Designing a minibinder against a streptococcal DUF5082 protein

A glutamate lies among small alanines and larger hydrophobic side chains on a helical face of the target, a DUF5082 domain-containing protein from Streptococcus. A 68-residue minibinder is modelled with its two helices along this face. All structures here are computed, and the effect of each substitution is inferred from those predictions rather than measured.

Target sequence: MSASQNTINLQNEITAIDTKITALNNASSKIDGVKVKVKTTKDDMSSLHIAGQKYDEEYEDEQSGIKACKKKITSKKTSVKEVIDEQIGVLQTYRMIVSAELLASKAADKLREKYEKMKGGK

Starting binder: LKEKLKKAVEFFRGNERDFRRLVREVARMERKGKGSPALAREIREEAESLARVAKAQAKLMEKLIDEM

Backbone model:
Amino acid sequence: MSASQNTINLQNEITAIDTKITALNNASSKIDGVKVKVKTTKDDMSSLHIAGQKYDEEYEDEQSGIKACKKKITSKKTSVKEVIDEQIGVLQTYRMIVSAELLASKAADKLREKYEKMKGGK
Amino acid sequence: LKEKLKKAVEFFRGNERDFRRLVREVARMERKGKGSPALAREIREEAESLARVAKAQAKLMEKLIDEM
Repeated sequence: MSASQNTINLQNEITAIDTKITALNNASSKIDGVKVKVKTTKDDMSSLHIAGQKYDEEYEDEQSGIKACKKKITSKKTSVKEVIDEQIGVLQTYRMIVSAELLASKAADKLREKYEKMKGGK
Repeated sequence: LKEKLKKAVEFFRGNERDFRRLVREVARMERKGKGSPALAREIREEAESLARVAKAQAKLMEKLIDEM
């Protein structure tokens, strides 16, 4: 059975959508992994309690700035992931429409073949 | 997304038109005695069913557009 060019084009469109969804899912998952590593590195320095009197206002100002930067990075990572996940949802909806078109195109191809056999005799 | 839905409406309305045309063409061939009567009936019934499905799909997509 030979597929029409319309059926071939629709199948190729589905393949392209699936490739994009897979790439976006991989990107979304990798963002989650990076978030954990940043939190672990900077918390250990304060566990040595204040026996040596090295604590001063400049140290607190630096720690406050580091915390603010960590919050900004975490917030930006969350915002990027939300955009990615939203784009996946749009692609999934687009795929549903193309799938309905593909099913209809395959049915039309099959019916056209039956009609041509009937018209051309046995 | 809205643009894709509009194209899908046009796709399914075109399908409905084409299937209904096929029904008329097969009916004409039946009156002329061309081809197997069983095959002609099968093609007409299938084309009529596909025309109804195409019409329903177009209406569904139009409702989705109206909700956007």

Each mutant is made from, and compared with, the best design so far, called the template. Substitutions are always in the binder, and target residues are identified as such.

1. What does K4R/E10R/L39Q do to the starting design? It is predicted to boost binding. On helix 1, K4 rests against target Y94 and I97 and forms a salt bridge with target E101. R4 keeps these contacts and also reaches target E13, as its broad guanidinium group can engage neighboring carboxylates. Q39 on helix 2 meets target M118 as the leucine did, while position 10 has no lasting contact either way. The added salt bridge is a plausible cause, though R4 is not tested alone. All three substitutions enter the template.

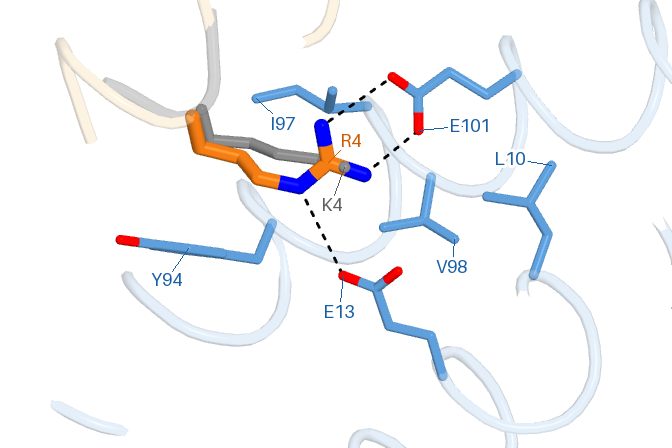
K4R near target E13, Y94, I97 and E101, with the old side chain gray, the new one orange and target residues blue. Here and below, any dashes link polar atoms that lie close in one sampled model; the description keeps to bonds found in a majority of the models.

2. How does A8R/F12Y fare? Predicted binding is greatly diminished, and the mutant has no reliable placement on the target. In the template, A8 on helix 1 only grazes target I97 and E101, while F12 lies against target A100 and E101. Arginine may be too large for the space, or the tyrosine hydroxyl may lack a partner. The template stays.

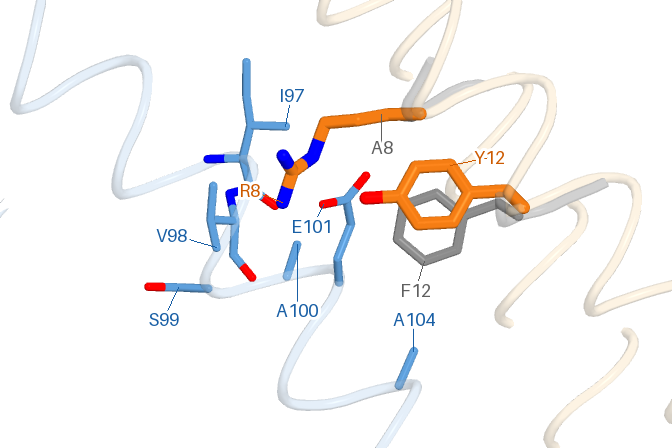
A8R/F12Y overlaid on the template's pose, near target I97, A100, E101 and A104.

3. What follows from A8L/G35S/Q39A? This mutant is expected to diminish binding sharply, leaving its position uncertain. Leucine could suit target I97 chemically, yet it may crowd the spot that A8 occupies. A39 also shortens the side chain that meets target M118, and S35 replaces a flexible loop glycine with no regular contact. Any of these could contribute, and none is kept.

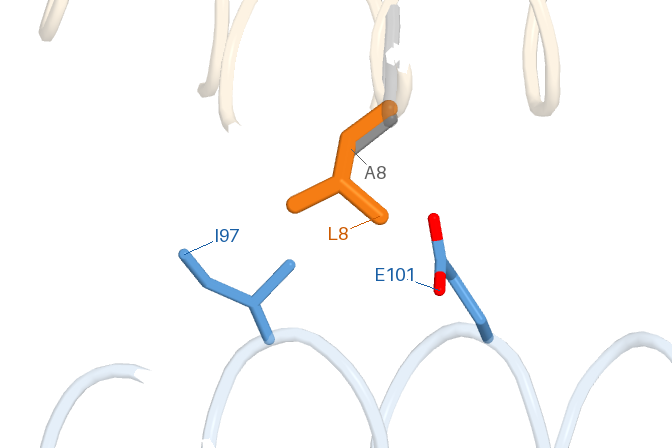
A8L overlaid on the template's pose, beside target I97 and E101.

4. What is the effect of F12E/E46R? A large drop in binding is predicted, with no dependable model of the complex. F12E puts a negative charge where a ring covered target A100 and E101. On helix 2, E46 touches target L111 and pairs with target K114, so arginine there turns an attraction into a likely repulsion. Both substitutions could bring like charges together, and both are discarded.

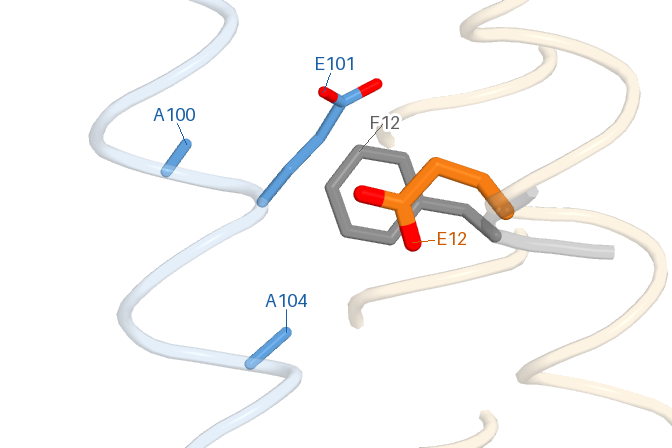
F12E with target A100, E101 and A104.

5. What happens with E25D/G33A/K34R? Predicted binding is about the same, but the binder adopts a different pose. E25 on helix 1 leans on target Y115 and hydrogen-bonds to it, whereas the shorter D25 has no steady partner. The previously uninvolved loop now meets the target: R34 forms a salt bridge with target E58 and a backbone hydrogen bond to target E62, which A33 brushes. The new arrangement offers no clear advantage, so the template stays.

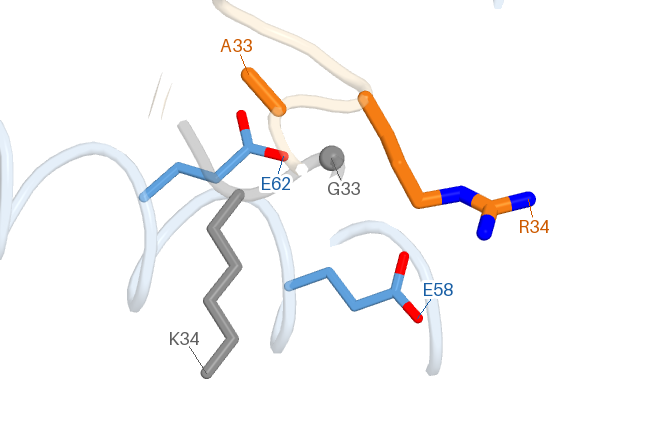
K34R and G33A near target E58 and E62, with the old binder overlaid on the new pose.

6. Where does R4M/F11I lead? It is predicted to diminish binding severely, and no convincing pose emerges. Methionine cannot reproduce the salt bridges from R4 to target E13 and E101. F11, also on helix 1, lies against target E101, and the branched isoleucine may cover that side chain less well than a flat ring. The two effects cannot be separated, and the mutant is dropped.

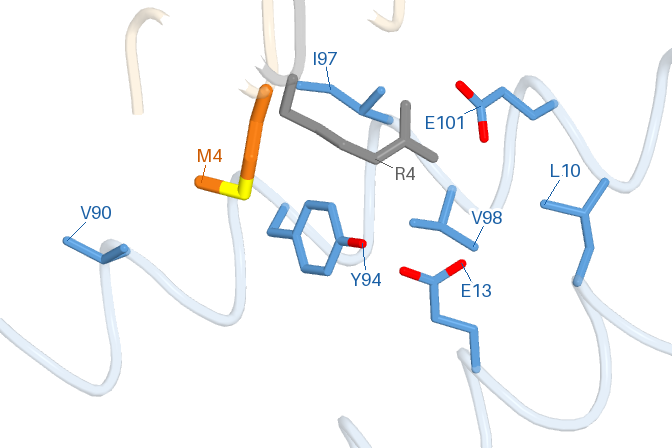
R4M among target E13, Y94, I97 and E101.

7. How does the binder respond to F11L/F12I? Its modelled binding is greatly diminished, and its placement becomes unreliable. The template's adjacent phenylalanines both contact target E101, and F12 also covers target A100. The replacements are still hydrophobic, which suggests that size or aromatic shape matters at one or both positions. The phenylalanines remain.

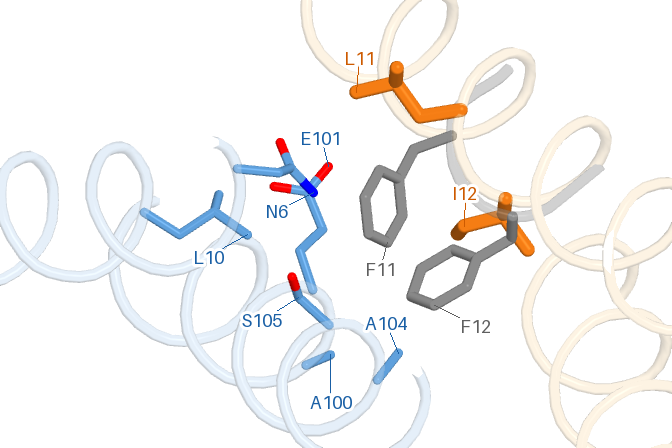
F11L/F12I overlaid on the template's pose, near target A100, E101, A104 and S105.

8. What comes of G35Y/A40I/L50W? The prediction is for much diminished binding, without a trustworthy pose. On helix 2, L50 sits against target A107 and L111, and A40 just reaches target M118. Larger side chains could push the helix away at either point, while tyrosine at 35 could restrict the loop. None is carried forward.

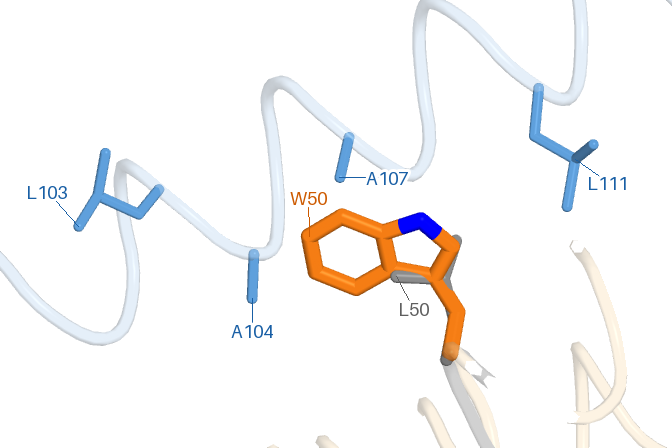
L50W overlaid on the template's pose, near target L103, A104, A107 and L111.

9. What does R4K/A47G change? Binding is predicted to hold roughly level, although the pose shifts. K4 lacks the arginine's salt bridges and only skims target Q87 and V90. On helix 2, A47 lightly touched target L111, while G47 lightly touches target I73. Since the binder sits differently, this is no clean comparison of lysine with arginine. The template is retained.

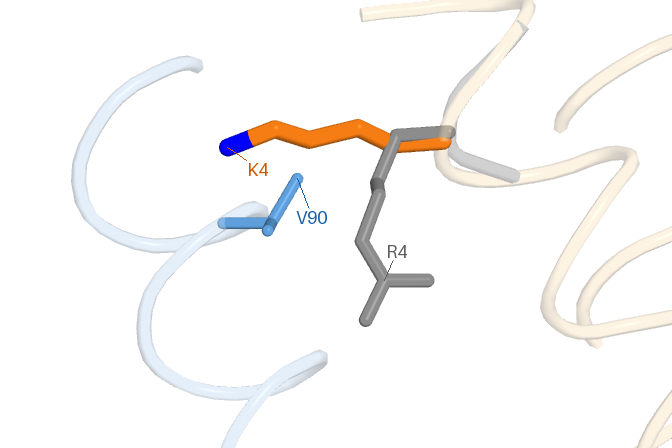
R4K near target V90, with the old binder overlaid on the new pose.

10. How does R4L/E25Q/I43V compare? It is expected to diminish binding heavily, and the complex cannot be modelled with confidence. L4 removes the charge facing target E13 and E101, and Q25 alters the hydrogen-bond partner of target Y115. I43 on helix 2 nestles among target L111, K114, Y115 and M118, where the smaller valine could leave a gap. The cause is unresolved, and the template stays.

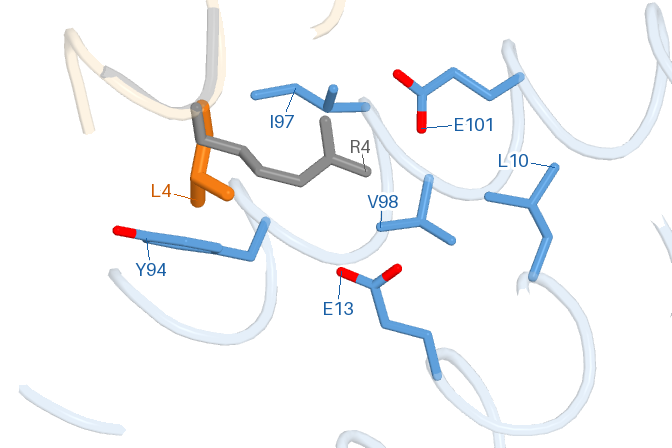
R4L overlaid on the template's pose, among target E13, Y94, I97 and E101.

11. And R4A/F19Y/E25Q? This combination is predicted to diminish binding. A4 retains contact with target Y94 but loses I97 and the salt bridges, and binder L1 also lets go of target Y94. On helix 1, F19 covers target A108 and L111, whereas Y19 keeps only L111. Q25 scarcely reaches target Y115. The mutant is dropped, but it holds its pose without R4 or E25, so their loss alone probably does not explain the larger decline in mutant 10.

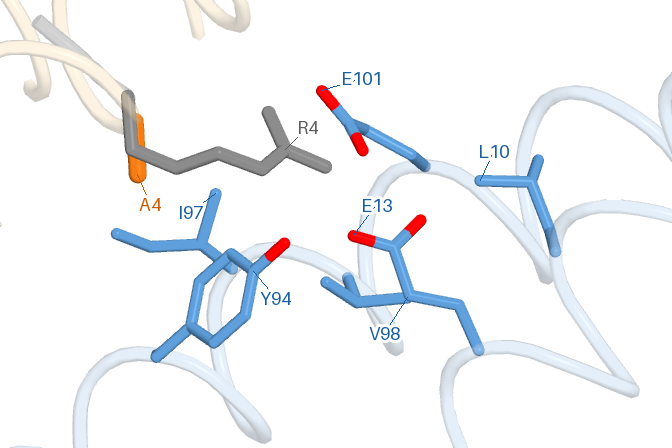
R4A with target E13, Y94, I97 and E101.

12. What results from A8R/G33Q? Computed binding is far diminished, with no settled pose. Loop residue G33 has no regular target contact, while A8 lies close to target I97 and E101. Arginine might seem a natural partner for that glutamate, but mutants 2, 3 and 12 all enlarge position 8 and all lose their placement. Crowding is a reasonable inference, although each carries other changes. The template is unchanged.

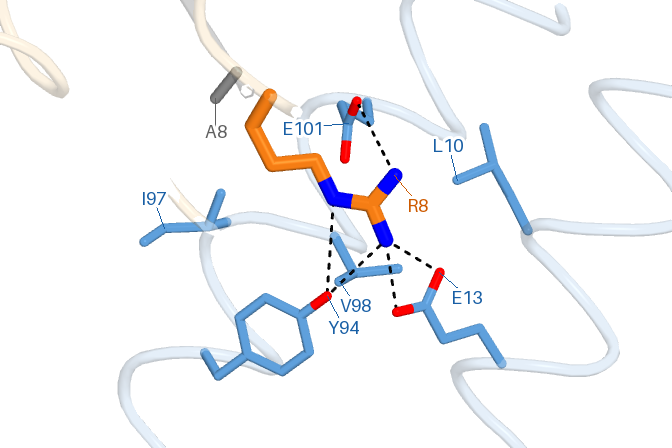
A8R near target E13, Y94, I97 and E101.

13. What does L5D/F11H/E42K bring? It is predicted to diminish binding greatly, and the binder moves to another pose. L5 on helix 1 made a hydrophobic contact with target I97, whereas D5 pairs with target K20. H11 loses the phenylalanine's contact with target E101, and K42 on helix 2 loses the salt bridge to target K114. The new ion pair apparently cannot make up for these losses, and the mutant is set aside.

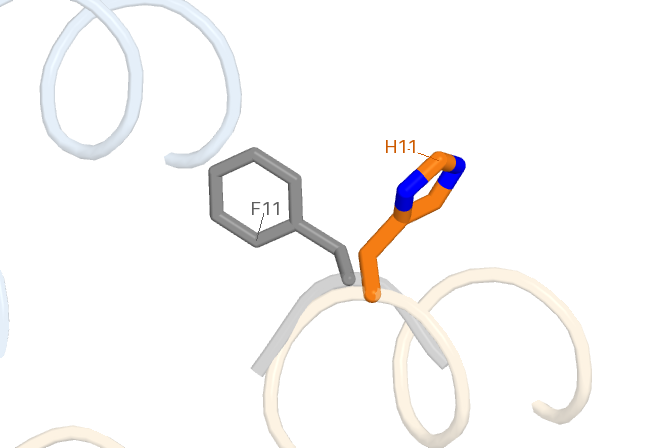
F11H with the old binder overlaid on the new pose, and no target residue near enough to draw.

14. How does F11L/F12L/K34Q perform? Binding is expected to be strongly diminished, and the pose is uncertain. K34 has no consistent target contact, which points toward the rings lost from around target A100 and E101. As in mutant 7, smaller aliphatic side chains seem to be poor stand-ins for the phenylalanine pair. The template stays.

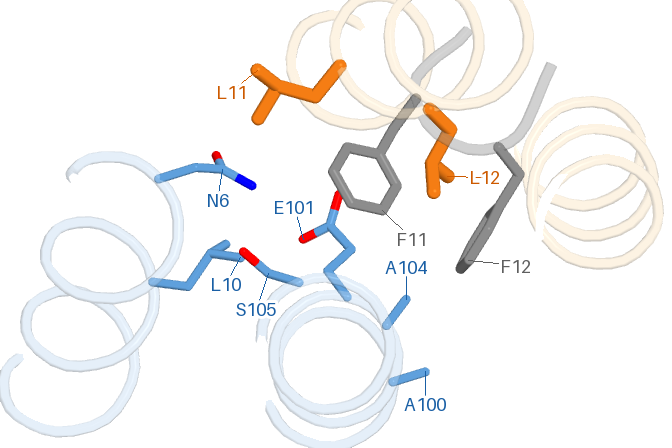
F11L/F12L near target A100, E101, A104 and S105.

15. What is the result of V26T/M29A/L64M? A boost in binding is predicted. On helix 1, T26 keeps the valine's contact with target Y115 and adds M118. M29 lay across target Y115, M118 and K119, while A29 only brushes the last two. Position 64 stays out of steady contact. Elsewhere, binder A40 settles against target M118, but E25 loses its hydrogen bond to target Y115 and L50 leaves target L111. Trimming the methionine may let the helices seat differently, though these mixed changes do not clearly explain the gain. All three substitutions join the template.

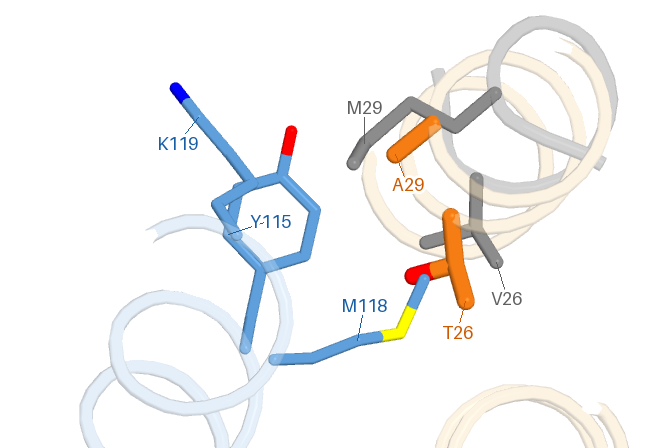
M29A and V26T beside target Y115, M118 and K119.

16. What about L50Q/Q57N? The pair is predicted to boost binding. On helix 2, Q50 meets target A107 as the leucine did, and N57, like the glutamine, hardly touches target A100. Binder F19 gains contact with target A107, while T26 loses target Y115 and E46 loses its salt bridge to target K114. These shifts leave the improvement largely unexplained, but position 50 evidently accepts a polar side chain. This mutant becomes the template.

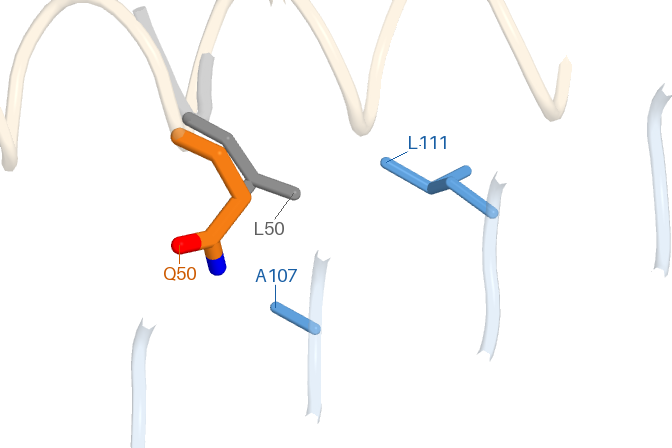
L50Q with target A107 and L111.

17. What does K32A/S49V/V53I do? Predicted binding is essentially unchanged. Position 32 on helix 1 and positions 49 and 53 on helix 2 make no lasting target contact before or after, which probably explains their tolerance. Binder E46 regains its salt bridge with target K114 without a clear benefit. The template is retained.

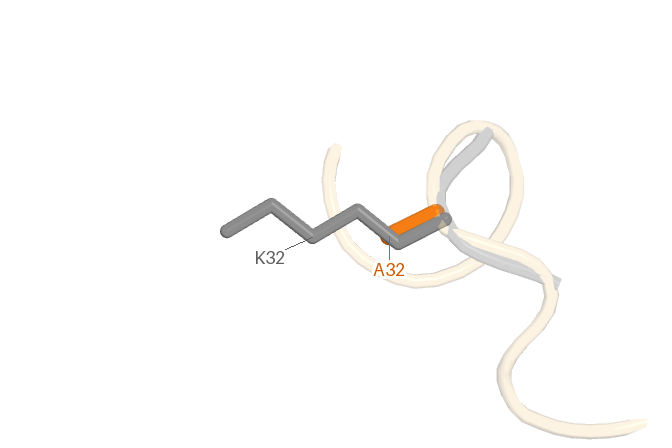
K32A, with no target residue near enough to draw.

18. How does L22Q/E25Y turn out? It is expected to leave binding much as it is. On helix 1, L22 contacts target L111 and Y115, while Q22 keeps only Y115. Y25 rests on target Y115 as the glutamate did, and binder E46 again pairs with target K114. The changes may be individually mild or may offset one another. Neither is kept.

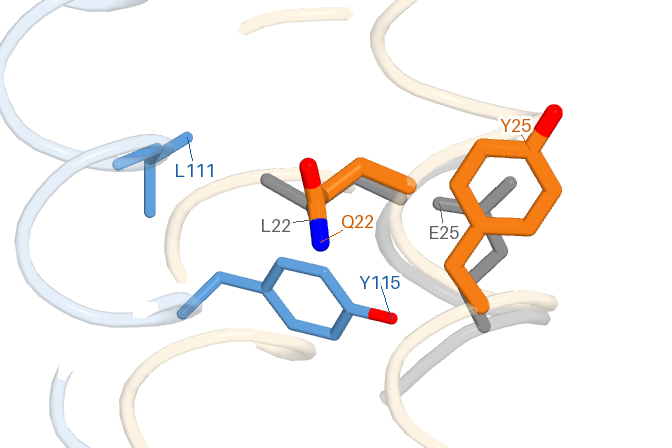
L22Q/E25Y beside target L111 and Y115.

The best design overall is mutant 16, which carries K4R/E10R/V26T/M29A/L39Q/L50Q/Q57N/L64M. It is predicted to bind far better than the starting design, and its interface is modelled with confidence.

Final binder: LKERLKKAVRFFRGNERDFRRLVRETARAERKGKGSPAQAREIREEAESQARVAKANAKLMEKMIDEM

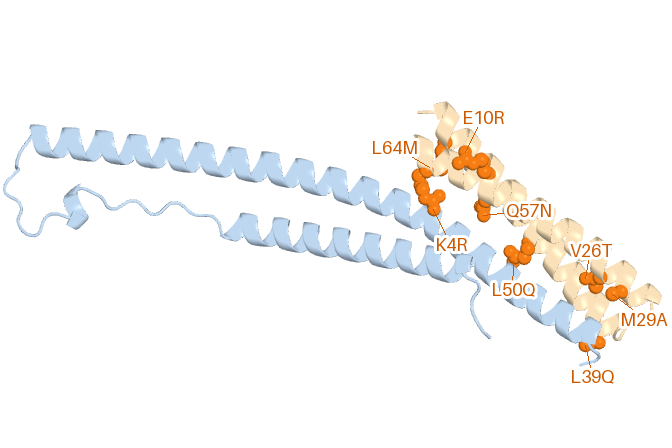
The whole final complex, with the target pale blue, the binder pale orange and side chains that differ from the start as orange spheres.

What does this target want from a binder? At one end of the site, the predictions favor arginine at binder position 4, between target E13 and E101, with L1, L5 and M61 supplying hydrophobic contact around target T93, Y94 and I97. In the middle, they favor a small residue at 8 and phenylalanines at 11 and 12, covering target A100, E101 and A104. F19 extends that cover over target A107, A108 and L111.

At the other end, the favored design places hydrophobic L22 and I43 around target L111, Y115 and M118, and acidic E42 and E46 near target K114. Threonine at 26, alanine at 29 and glutamine at 39 and 50 show that smaller or more polar residues can fit nearby.

The predictions argue against enlarging position 8, replacing the phenylalanine pair, removing the positive charge at 4, making position 5 acidic, placing positive charges opposite target K114, or adding bulk at 40 and 50. Because every mutant combines substitutions, these preferences remain inferences about each individual position.